The target is 3-phosphoshikimate 1-carboxyvinyltransferase 1 from Actinomycetes.

Target sequence: MWSAPFRASKPISGAINIPGSKSVTNRALVLSALASSPSTLRRGLRSRDTDLMIKALSSLGVKIEIEEDLWKITPAPLMGPAGIDVGNAGTVMRFLPPLAALAKGLISFDGDPRSHQRPLGPVIKALESLGVSIEHQGRYSLPLVINGAGYINGGEVEIDASASSQFSPRSY

Starting minibinder: QFEIKFNKEGVKKLLRDALAKNNGFKSEELKEIFIEYFAAAILNEDDDDGFSEEDLKLIKLLKKAQQ

Computed backbone of the complex, before any changes:
């Protein structure tokens, strides 16, 4: 839950204290990369997983400056070509493909040998159903390449309108 | 100053603001579908193996709206 409301007419910015969790740290990094103005994160946890996220976001053009426990993230247009090493980090594997779909350029993903055995089928199928071009040679797993065109053109979209009022499904 | 606790409406608002000037969506419907999917992916803390059951339900919901 947000401690303070976001203001629609102003960019989201400020200093954020991160609890000692690599999962929360990586989520904060992704959200900061998408913000409209720079963010400051405090007490981000350094780990292999968070280092990989930092490197991945930097390779997409996001500026990340680290000084002790103070991390400054400056958003930028997301651009390829870029190569993303996911290691075996579930947060990198789940969060970066949607982000890469918004980038312009070819974004390649690979990781530890173990990561090739982890199922990415649902991630890939969701993005492909939204019209994102993904090269995976039928593996539905790493390694893969997302062809970020900077747009989402649509494709086959399925929504259960009886289950959710948050979506306004297109009748035709 | 603010303290961020991740919740769906806050993450969706952040994504909408970030994508407000993005011309890469064929329709506003597709933009909202992408935002809903990405917010669900960001908020899932329980599953390191890709999408959660909630994410998969959302994807199925998104697919059923198409005729």
């Amino acid at each position: 839950m947000w401690s303070a409301p976001f203001r629609a007419s102003k960019p989201i910015s400020g200093a954020i204290n991160i609890p000692g969790s690599k999962s929360v740290t990586n989520r904060a990094l992704v959200l900061s990369a998408l913000a409209s103005s720079p963010s400051t994160l405090r007490r981000g946890l350094r780990s292999r997983d968070t280092d990989l996220m930092i490197k991945a976001l930097s390779s997409l053009g996001v500026k990340i400056e680290i000084e002790e426990d103070l991390w400054k993230i400056t958003p930028a247009p997301l651009m390829g070509p870029a190569g993303i090493d996911v290691g075996n980090a579930g947060t990198v594997m789940r969060f970066l493909p949607p982000l890469a779909a918004l980038a312009k350029g070819l974004i390649s993903f690979d990781g530890d040998p173990r990561s090739h055995q982890r199922p990415l089928g649902p991630v890939i199928k969701a993005l492909e159903s939204l019209g994102v071009s993904i090269e995976h040679q039928g593996r539905y797993s790493l390694p893969l390449v997302i062809n970020g065109a900077g747009y989402i053109n649509g494709g086959e979209v399925e929504i259960d309108a009886s289950a959710s009022s948050q979506f306004s499904p297109r009748s035709y | 100053q603010f303290e961020i606790k991740f919740n769906k409406e806050g993450v969706k608002k952040l994504l909408r603001d970030a994508l407000a000037k993005n011309n890469g969506f064929k329709s506003e419907e597709l933009k909202e579908i992408f935002i809903e999917y990405f917010a669900a992916a960001i908020l899932n803390e329980d599953d390191d193996d890709g999408f959660s059951e909630e994410d998969l339900k959302l994807i199925k919901l998104l697919k059923k709206a198409q005729q």

Every structure and binding effect described here is computed, not measured.

## Mutant 1

Binder Ala41, which only grazes target Phe95, goes to Val. The mutation is predicted to improve binding, and this mutant becomes the baseline for comparison. Val41 rests against target Arg94 and Phe95, so its branched side chain probably fills space that alanine leaves empty.

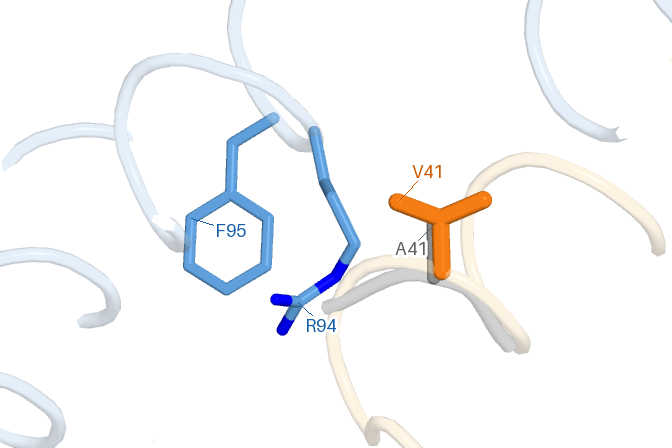
Ala41 to Val beside target Arg94 and Phe95, with the old side chain gray, the new one orange and target residues blue. Throughout, dashed lines are the polar contacts of just the one model drawn; the discussion ignores those that don't recur across predictions.

## Mutant 2

Binder Ile42 to Leu alters a helix 2 residue lying against target Arg27 and Leu31. The change is predicted to be neutral, and the baseline stands. Leu42 keeps the backbone hydrogen bond to target Arg27 and touches Val30, Leu31 and Phe95, apparently an even trade of hydrophobic contacts.

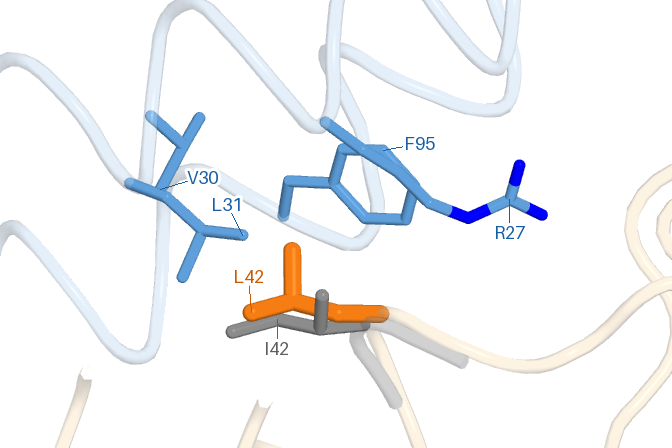
Ile42 to Leu, with target Arg27, Val30, Leu31 and Phe95.

## Mutant 3

Binder Ile42 to Leu returns alongside Glu45 to Gly and Asp55 to Ser. Glu45 has no stable partner, and Asp55 brushes target Ser21 and Lys22. The modelled interface improves, and all three are kept. Gly45 hydrogen-bonds through its backbone to target Arg94, while Ser55 meets target Pro122. Since Leu42 alone is neutral, the gain probably needs one or both of its companions.

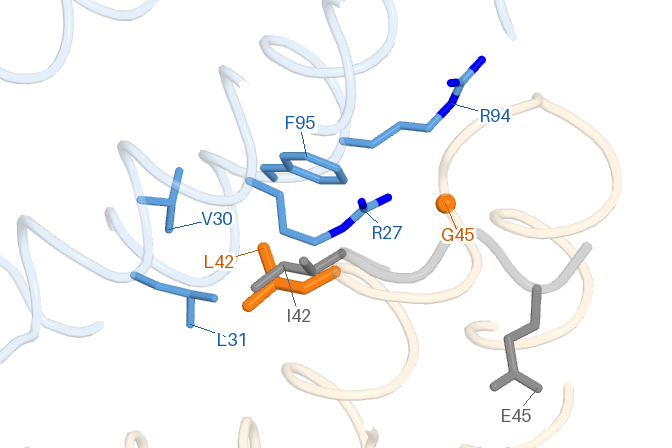
Ile42 to Leu and Glu45 to Gly, with target Arg27, Arg94 and Phe95.

## Mutant 4

The binder takes Glu3 to Ile, Asn22 to Arg, Tyr37 to Leu and Gln66 to Lys. Asn22 hydrogen-bonds to the target Gly150 backbone, Tyr37 contacts target Ala126, and the others make glancing contacts. The result is a predicted gain and a new baseline. Arg22 bonds to the target Leu102 backbone, and Leu37 reaches target Ala126 and Leu127. Leucine may suit this nonpolar patch better, though no mutation is isolated.

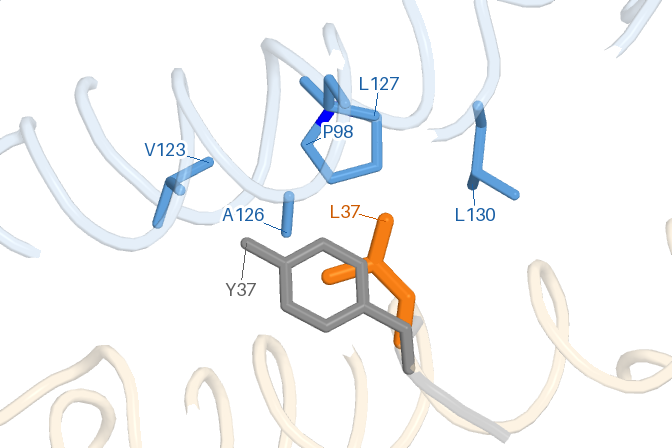
Tyr37 to Leu, with target Ala126 and Leu127.

## Mutant 5

Binder Val41 to Trp comes with Leu43 to Gln and Asp47 to Gln. Val41 sits on target Phe95 and Pro98, while the others skim target Arg27 and Arg94, respectively. The set is predicted to be strongly deleterious and is dropped. Trp41 spreads across target Pro98, Val123, Ala126 and Leu127, while binder Leu37 and Leu42 lose contacts. The indole may crowd its neighbours.

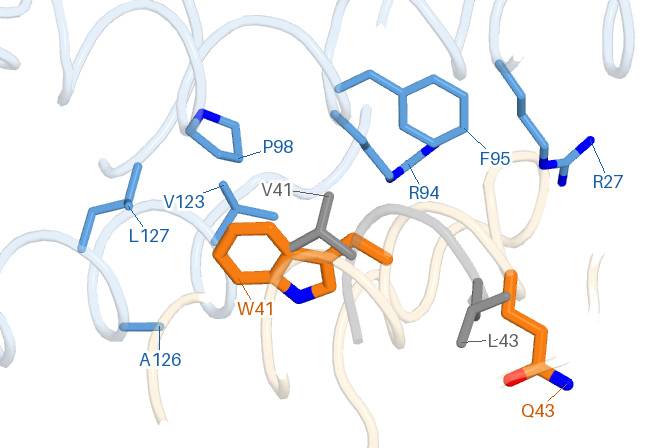
Val41 to Trp and Leu43 to Gln, with target Arg27, Pro98 and Leu127.

## Mutant 6

Binder Ala18, in helix 1 against target Leu34, goes to Pro. This is predicted to impair binding severely, so alanine stays. No reliable bound arrangement emerges. Proline lacks the backbone NH that a helix uses for hydrogen bonding and probably distorts this segment.

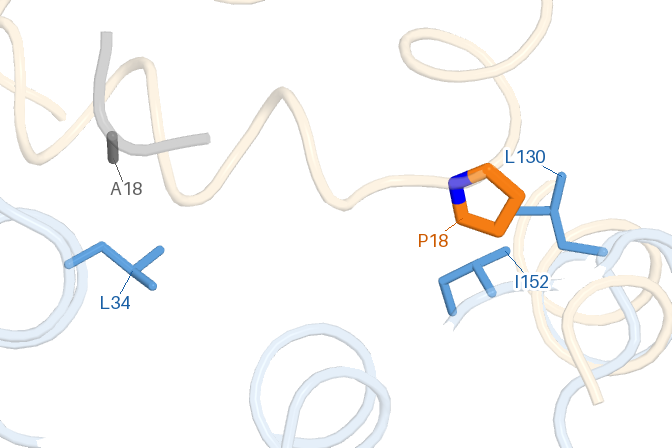
Ala18 to Pro, overlaid on the baseline pose near target Leu34.

## Mutant 7

The binder mutations are Leu14 to Gln, Leu30 to Phe and Phe34 to Gly. Leu14 contacts target Phe6 and Leu31, Leu30 meets target Gly154, and Phe34 nestles among target Pro98, Leu102, Leu130 and Ile152. The predicted loss is large, and none is kept. The binder cannot be placed with confidence, plausibly because Gly34 and Gln14 remove hydrophobic anchors.

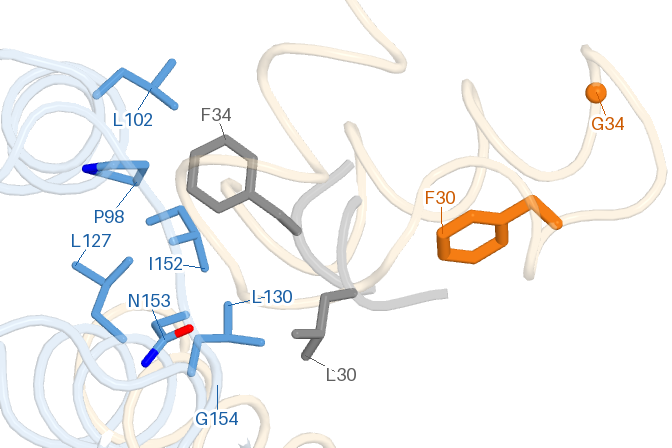
Phe34 to Gly and Leu30 to Phe, overlaid on the baseline pose near target Leu102, Ile152 and Gly154.

## Mutant 8

Binder Ile3 to Pro joins Phe34 to Leu and Val41 to Phe. Ile3 grazes target Lys10 and Ile12, and the other two both contact target Pro98. The combination is predicted to be very harmful and is discarded. Its placement is uncertain, so contacts offer no explanation. Leucine may underfill one site while phenylalanine overfills the other.

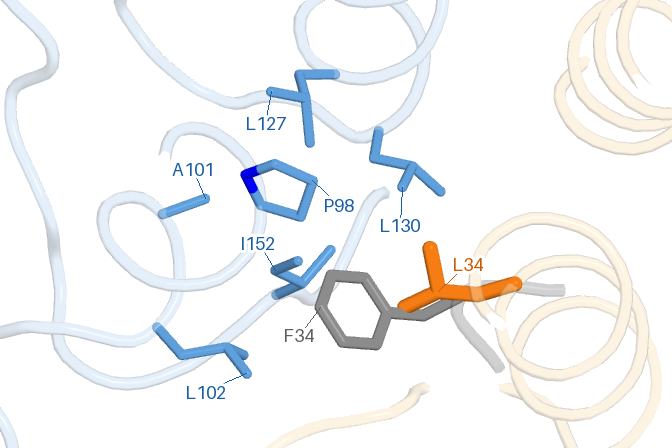
Phe34 to Leu, with target Pro98, Leu102, Leu130 and Ile152.

## Mutant 9

The binder receives Gln1 to Glu, Ile4 to Tyr, Phe34 to Tyr and Phe51 to Pro. The first two hardly engage the target, Phe34 occupies its hydrophobic pocket, and Phe51 covers target Pro122 and Val123. The modelled interface deteriorates, leaving the baseline unchanged. Tyr34 retains its packing and bonds to the target Pro98 backbone, but Pro51 exchanges target Val123 for Pro119, and binder Asp48 loses its salt bridge to target Arg94. A buried hydroxyl or a proline in helix 3 could be responsible.

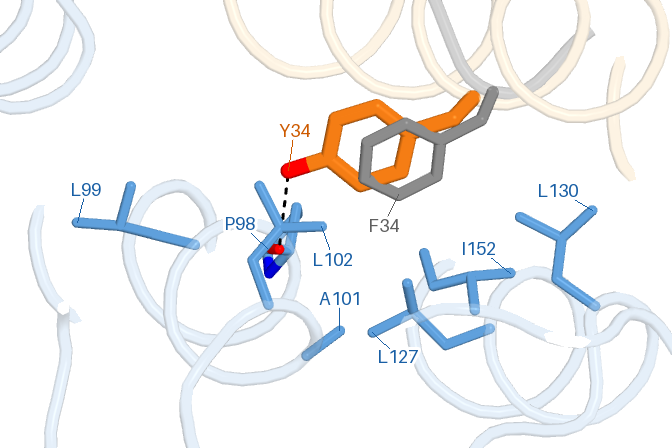
Phe34 to Tyr, with target Pro98, Leu102, Leu130 and Ile152.

## Mutant 10

Binder Phe2 to Tyr accompanies Asp48 to Tyr and Phe51 to Val. Phe2 engages target Lys10 and Ile12, Asp48 forms salt bridges with target Arg94 and Arg118, and Phe51 covers target Pro122 and Val123. Together they are predicted to impair binding and are not adopted. Tyr2 has no lasting contact, Val51 scarcely reaches the target, and Tyr48 lies on target Pro119 and Pro122. Lost charge pairing and packing may both matter.

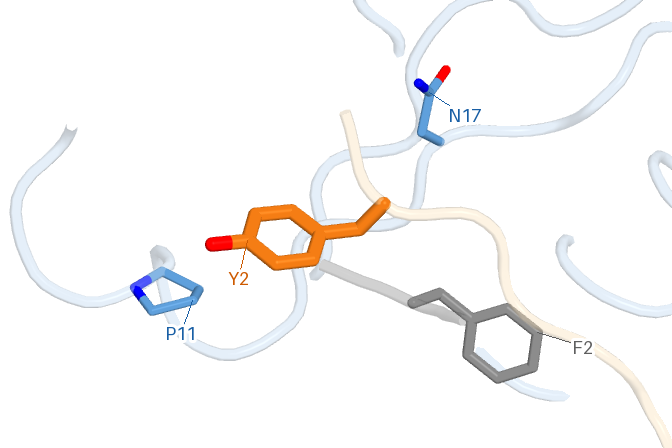
Phe2 to Tyr near target Pro11 and Asn17, with the old binder overlaid on the new pose.

## Mutant 11

Binder Phe38, surrounded by target Val30, Leu34, Pro98 and Leu99, goes to His. A large predicted loss keeps phenylalanine in the baseline. His38 hydrogen-bonds to the target Phe95 backbone but no longer reaches target Val30 or Leu34. The bond apparently cannot compensate for a smaller, more polar ring in a hydrophobic pocket.

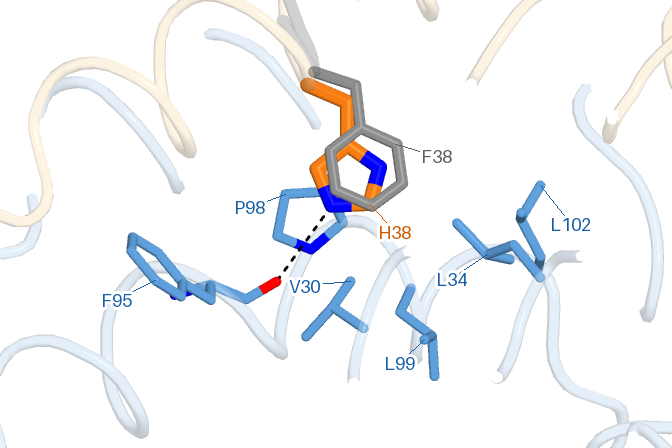
Phe38 to His, with target Val30, Leu34, Phe95 and Leu99.

## Mutant 12

The binder carries Leu30 to Ala, Asp48 to Pro and Ile59 to Thr. Leu30 touches target Gly154, Asp48 pairs with target Arg94 and Arg118, and Ile59 brushes target Ser129. The mutant is predicted to be deleterious and is set aside. All three replacements make little or no contact, so the missing salt bridges and reduced packing are likely causes.

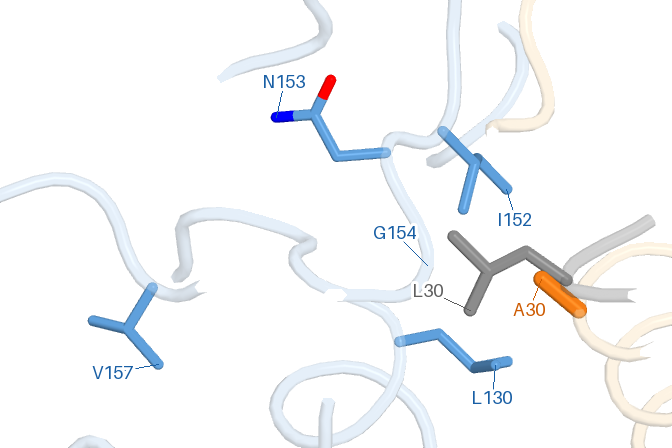
Leu30 to Ala, with target Leu130 and Gly154.

## Mutant 13

Binder Ala18 to Trp is combined with Lys26 to Asn and Leu62 to Gln. Ala18 contacts target Leu34, Lys26 engages target Ile152 and Asn153, and Leu62 meets target Ser129. The modelled interface deteriorates sharply, and the baseline holds. Trp18 reaches target Leu34, Leu78 and Leu102, and Asn26 adds a hydrogen bond, but binder Leu15, Phe38 and position 62 lose packing. The bulky indole may wedge the surfaces apart.

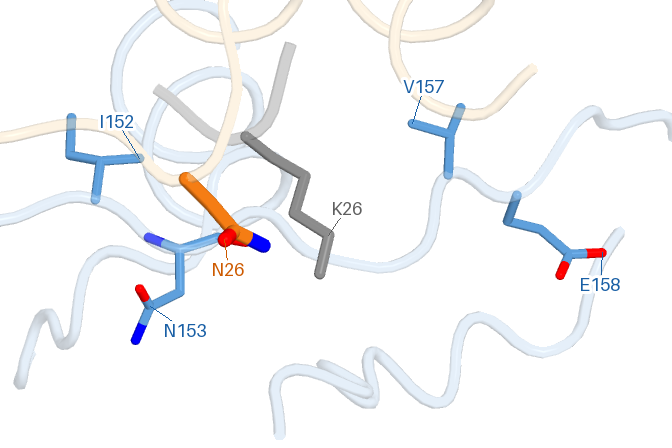
Lys26 to Asn, with target Ile152 and Asn153.

## Mutant 14

The binder mutations are Leu43 to Asp, Asp46 to Gln and Asp48 to Glu. Leu43 grazes target Arg27, Asp46 bonds to target Ser23 and Arg27, and Asp48 bridges target Arg94 and Arg118. They are predicted to be harmful as a set and are dropped. Gln46 and Glu48 make only backbone hydrogen bonds to target Arg94. The salt bridges vanish although Glu48 remains acidic, suggesting that geometry matters as well as charge.

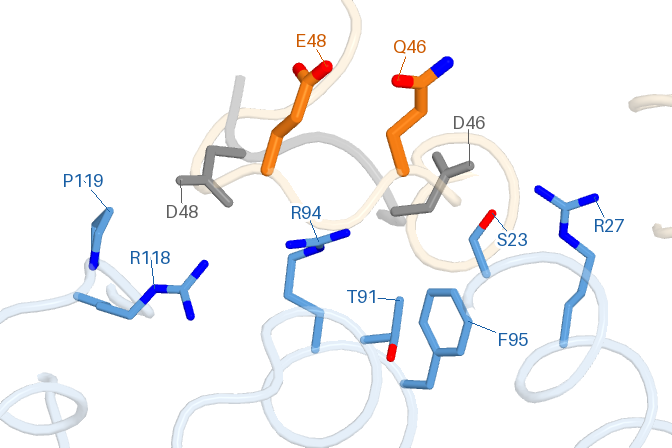
Asp46 to Gln and Asp48 to Glu, with target Ser23, Arg27, Arg94 and Arg118.

## Mutant 15

Binder Glu29 to Lys comes with Leu30 to Val and Gly50 to Lys. Only Leu30 has a steady partner, target Gly154. The trio is predicted to be beneficial and enters the baseline. Lys29 bonds to the target Val157 backbone, binder Val30 contacts target Ile152, Gly154 and Glu158, and Lys50 stays free. Binder Ser27 and Ile33 also gain contacts, so this region may fit more closely.

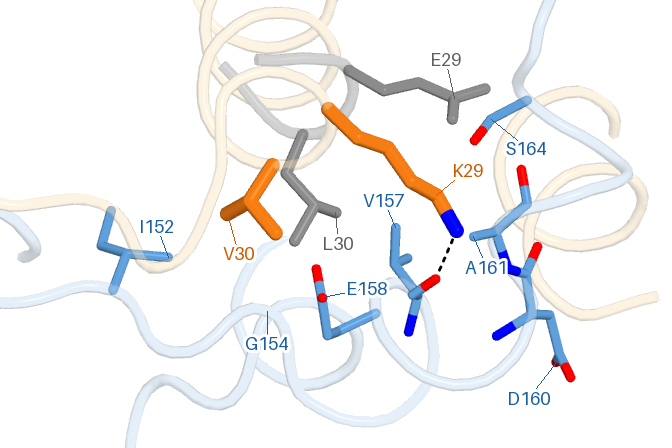
Leu30 to Val and Glu29 to Lys, with target Ile152, Val157 and Glu158.

## Mutant 16

The binder takes Lys5 to Pro, Gly24 to Asn and Phe38 to Trp. Lys5 has no steady partner, Gly24 pairs backbones with target Ile152, and Phe38 sits among target Val30, Leu34, Pro98 and Leu99. The changes are predicted to be helpful and are kept. Trp38 preserves those contacts, adds target Leu102 and bonds to the target Phe95 backbone. Asn24 keeps the pairing and adds a bond to the target Gly150 backbone, while Pro5 stays clear. Unlike histidine, tryptophan seems to supply a bond without sacrificing packing, though its contribution is not isolated.

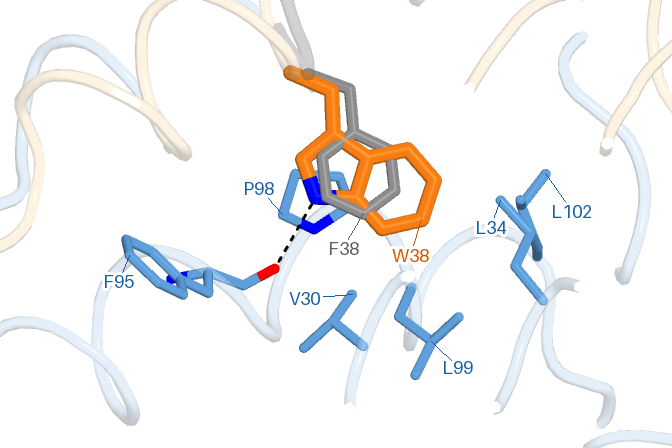
Phe38 to Trp, with target Val30, Leu34, Phe95 and Leu102.

## Final design

Mutant 16 is the best overall, with a confidently modelled interface and a large predicted gain over the start.

Final sequence: QFIIPFNKEGVKKLLRDALAKRNNFKSEKVKEIFIELWAAVLLNGDDDDKFSEESLKLIKLLKKAKQ

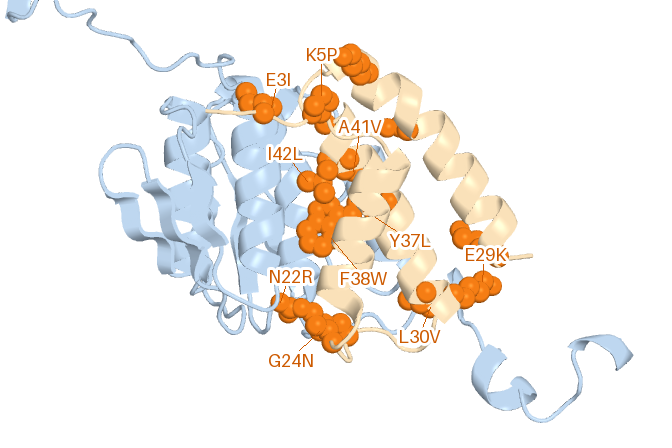
The final complex, with the target pale blue, the binder pale orange and side chains that differ from the start as orange spheres.

## What the target wants

The predictions favor a hydrophobic face on binder helix 2. Large aromatics, Phe34 and Trp38, occupy the surface around target Pro98 and Leu102, flanked by the aliphatic binder residues Val30, Leu37, Val41 and Leu42. Small Ala18 suits the contact with target Leu34, and binder Phe51 covers target Pro122 and Val123.

Around this core, the predictions favor aspartates at binder positions 46 and 48, the first bonding to target Ser23 and the second to target Arg94 and Arg118. Binder Asn24, Lys26 and Lys29 hydrogen-bond to the target backbone between Gly150 and Val157.

The clearest things to avoid are proline at binder position 18 and histidine at 38, each a large predicted loss alone. Bulky rings at 18 or 41 and replacements of Phe34 or Asp48 also look unfavorable, though that evidence comes only from combined mutations.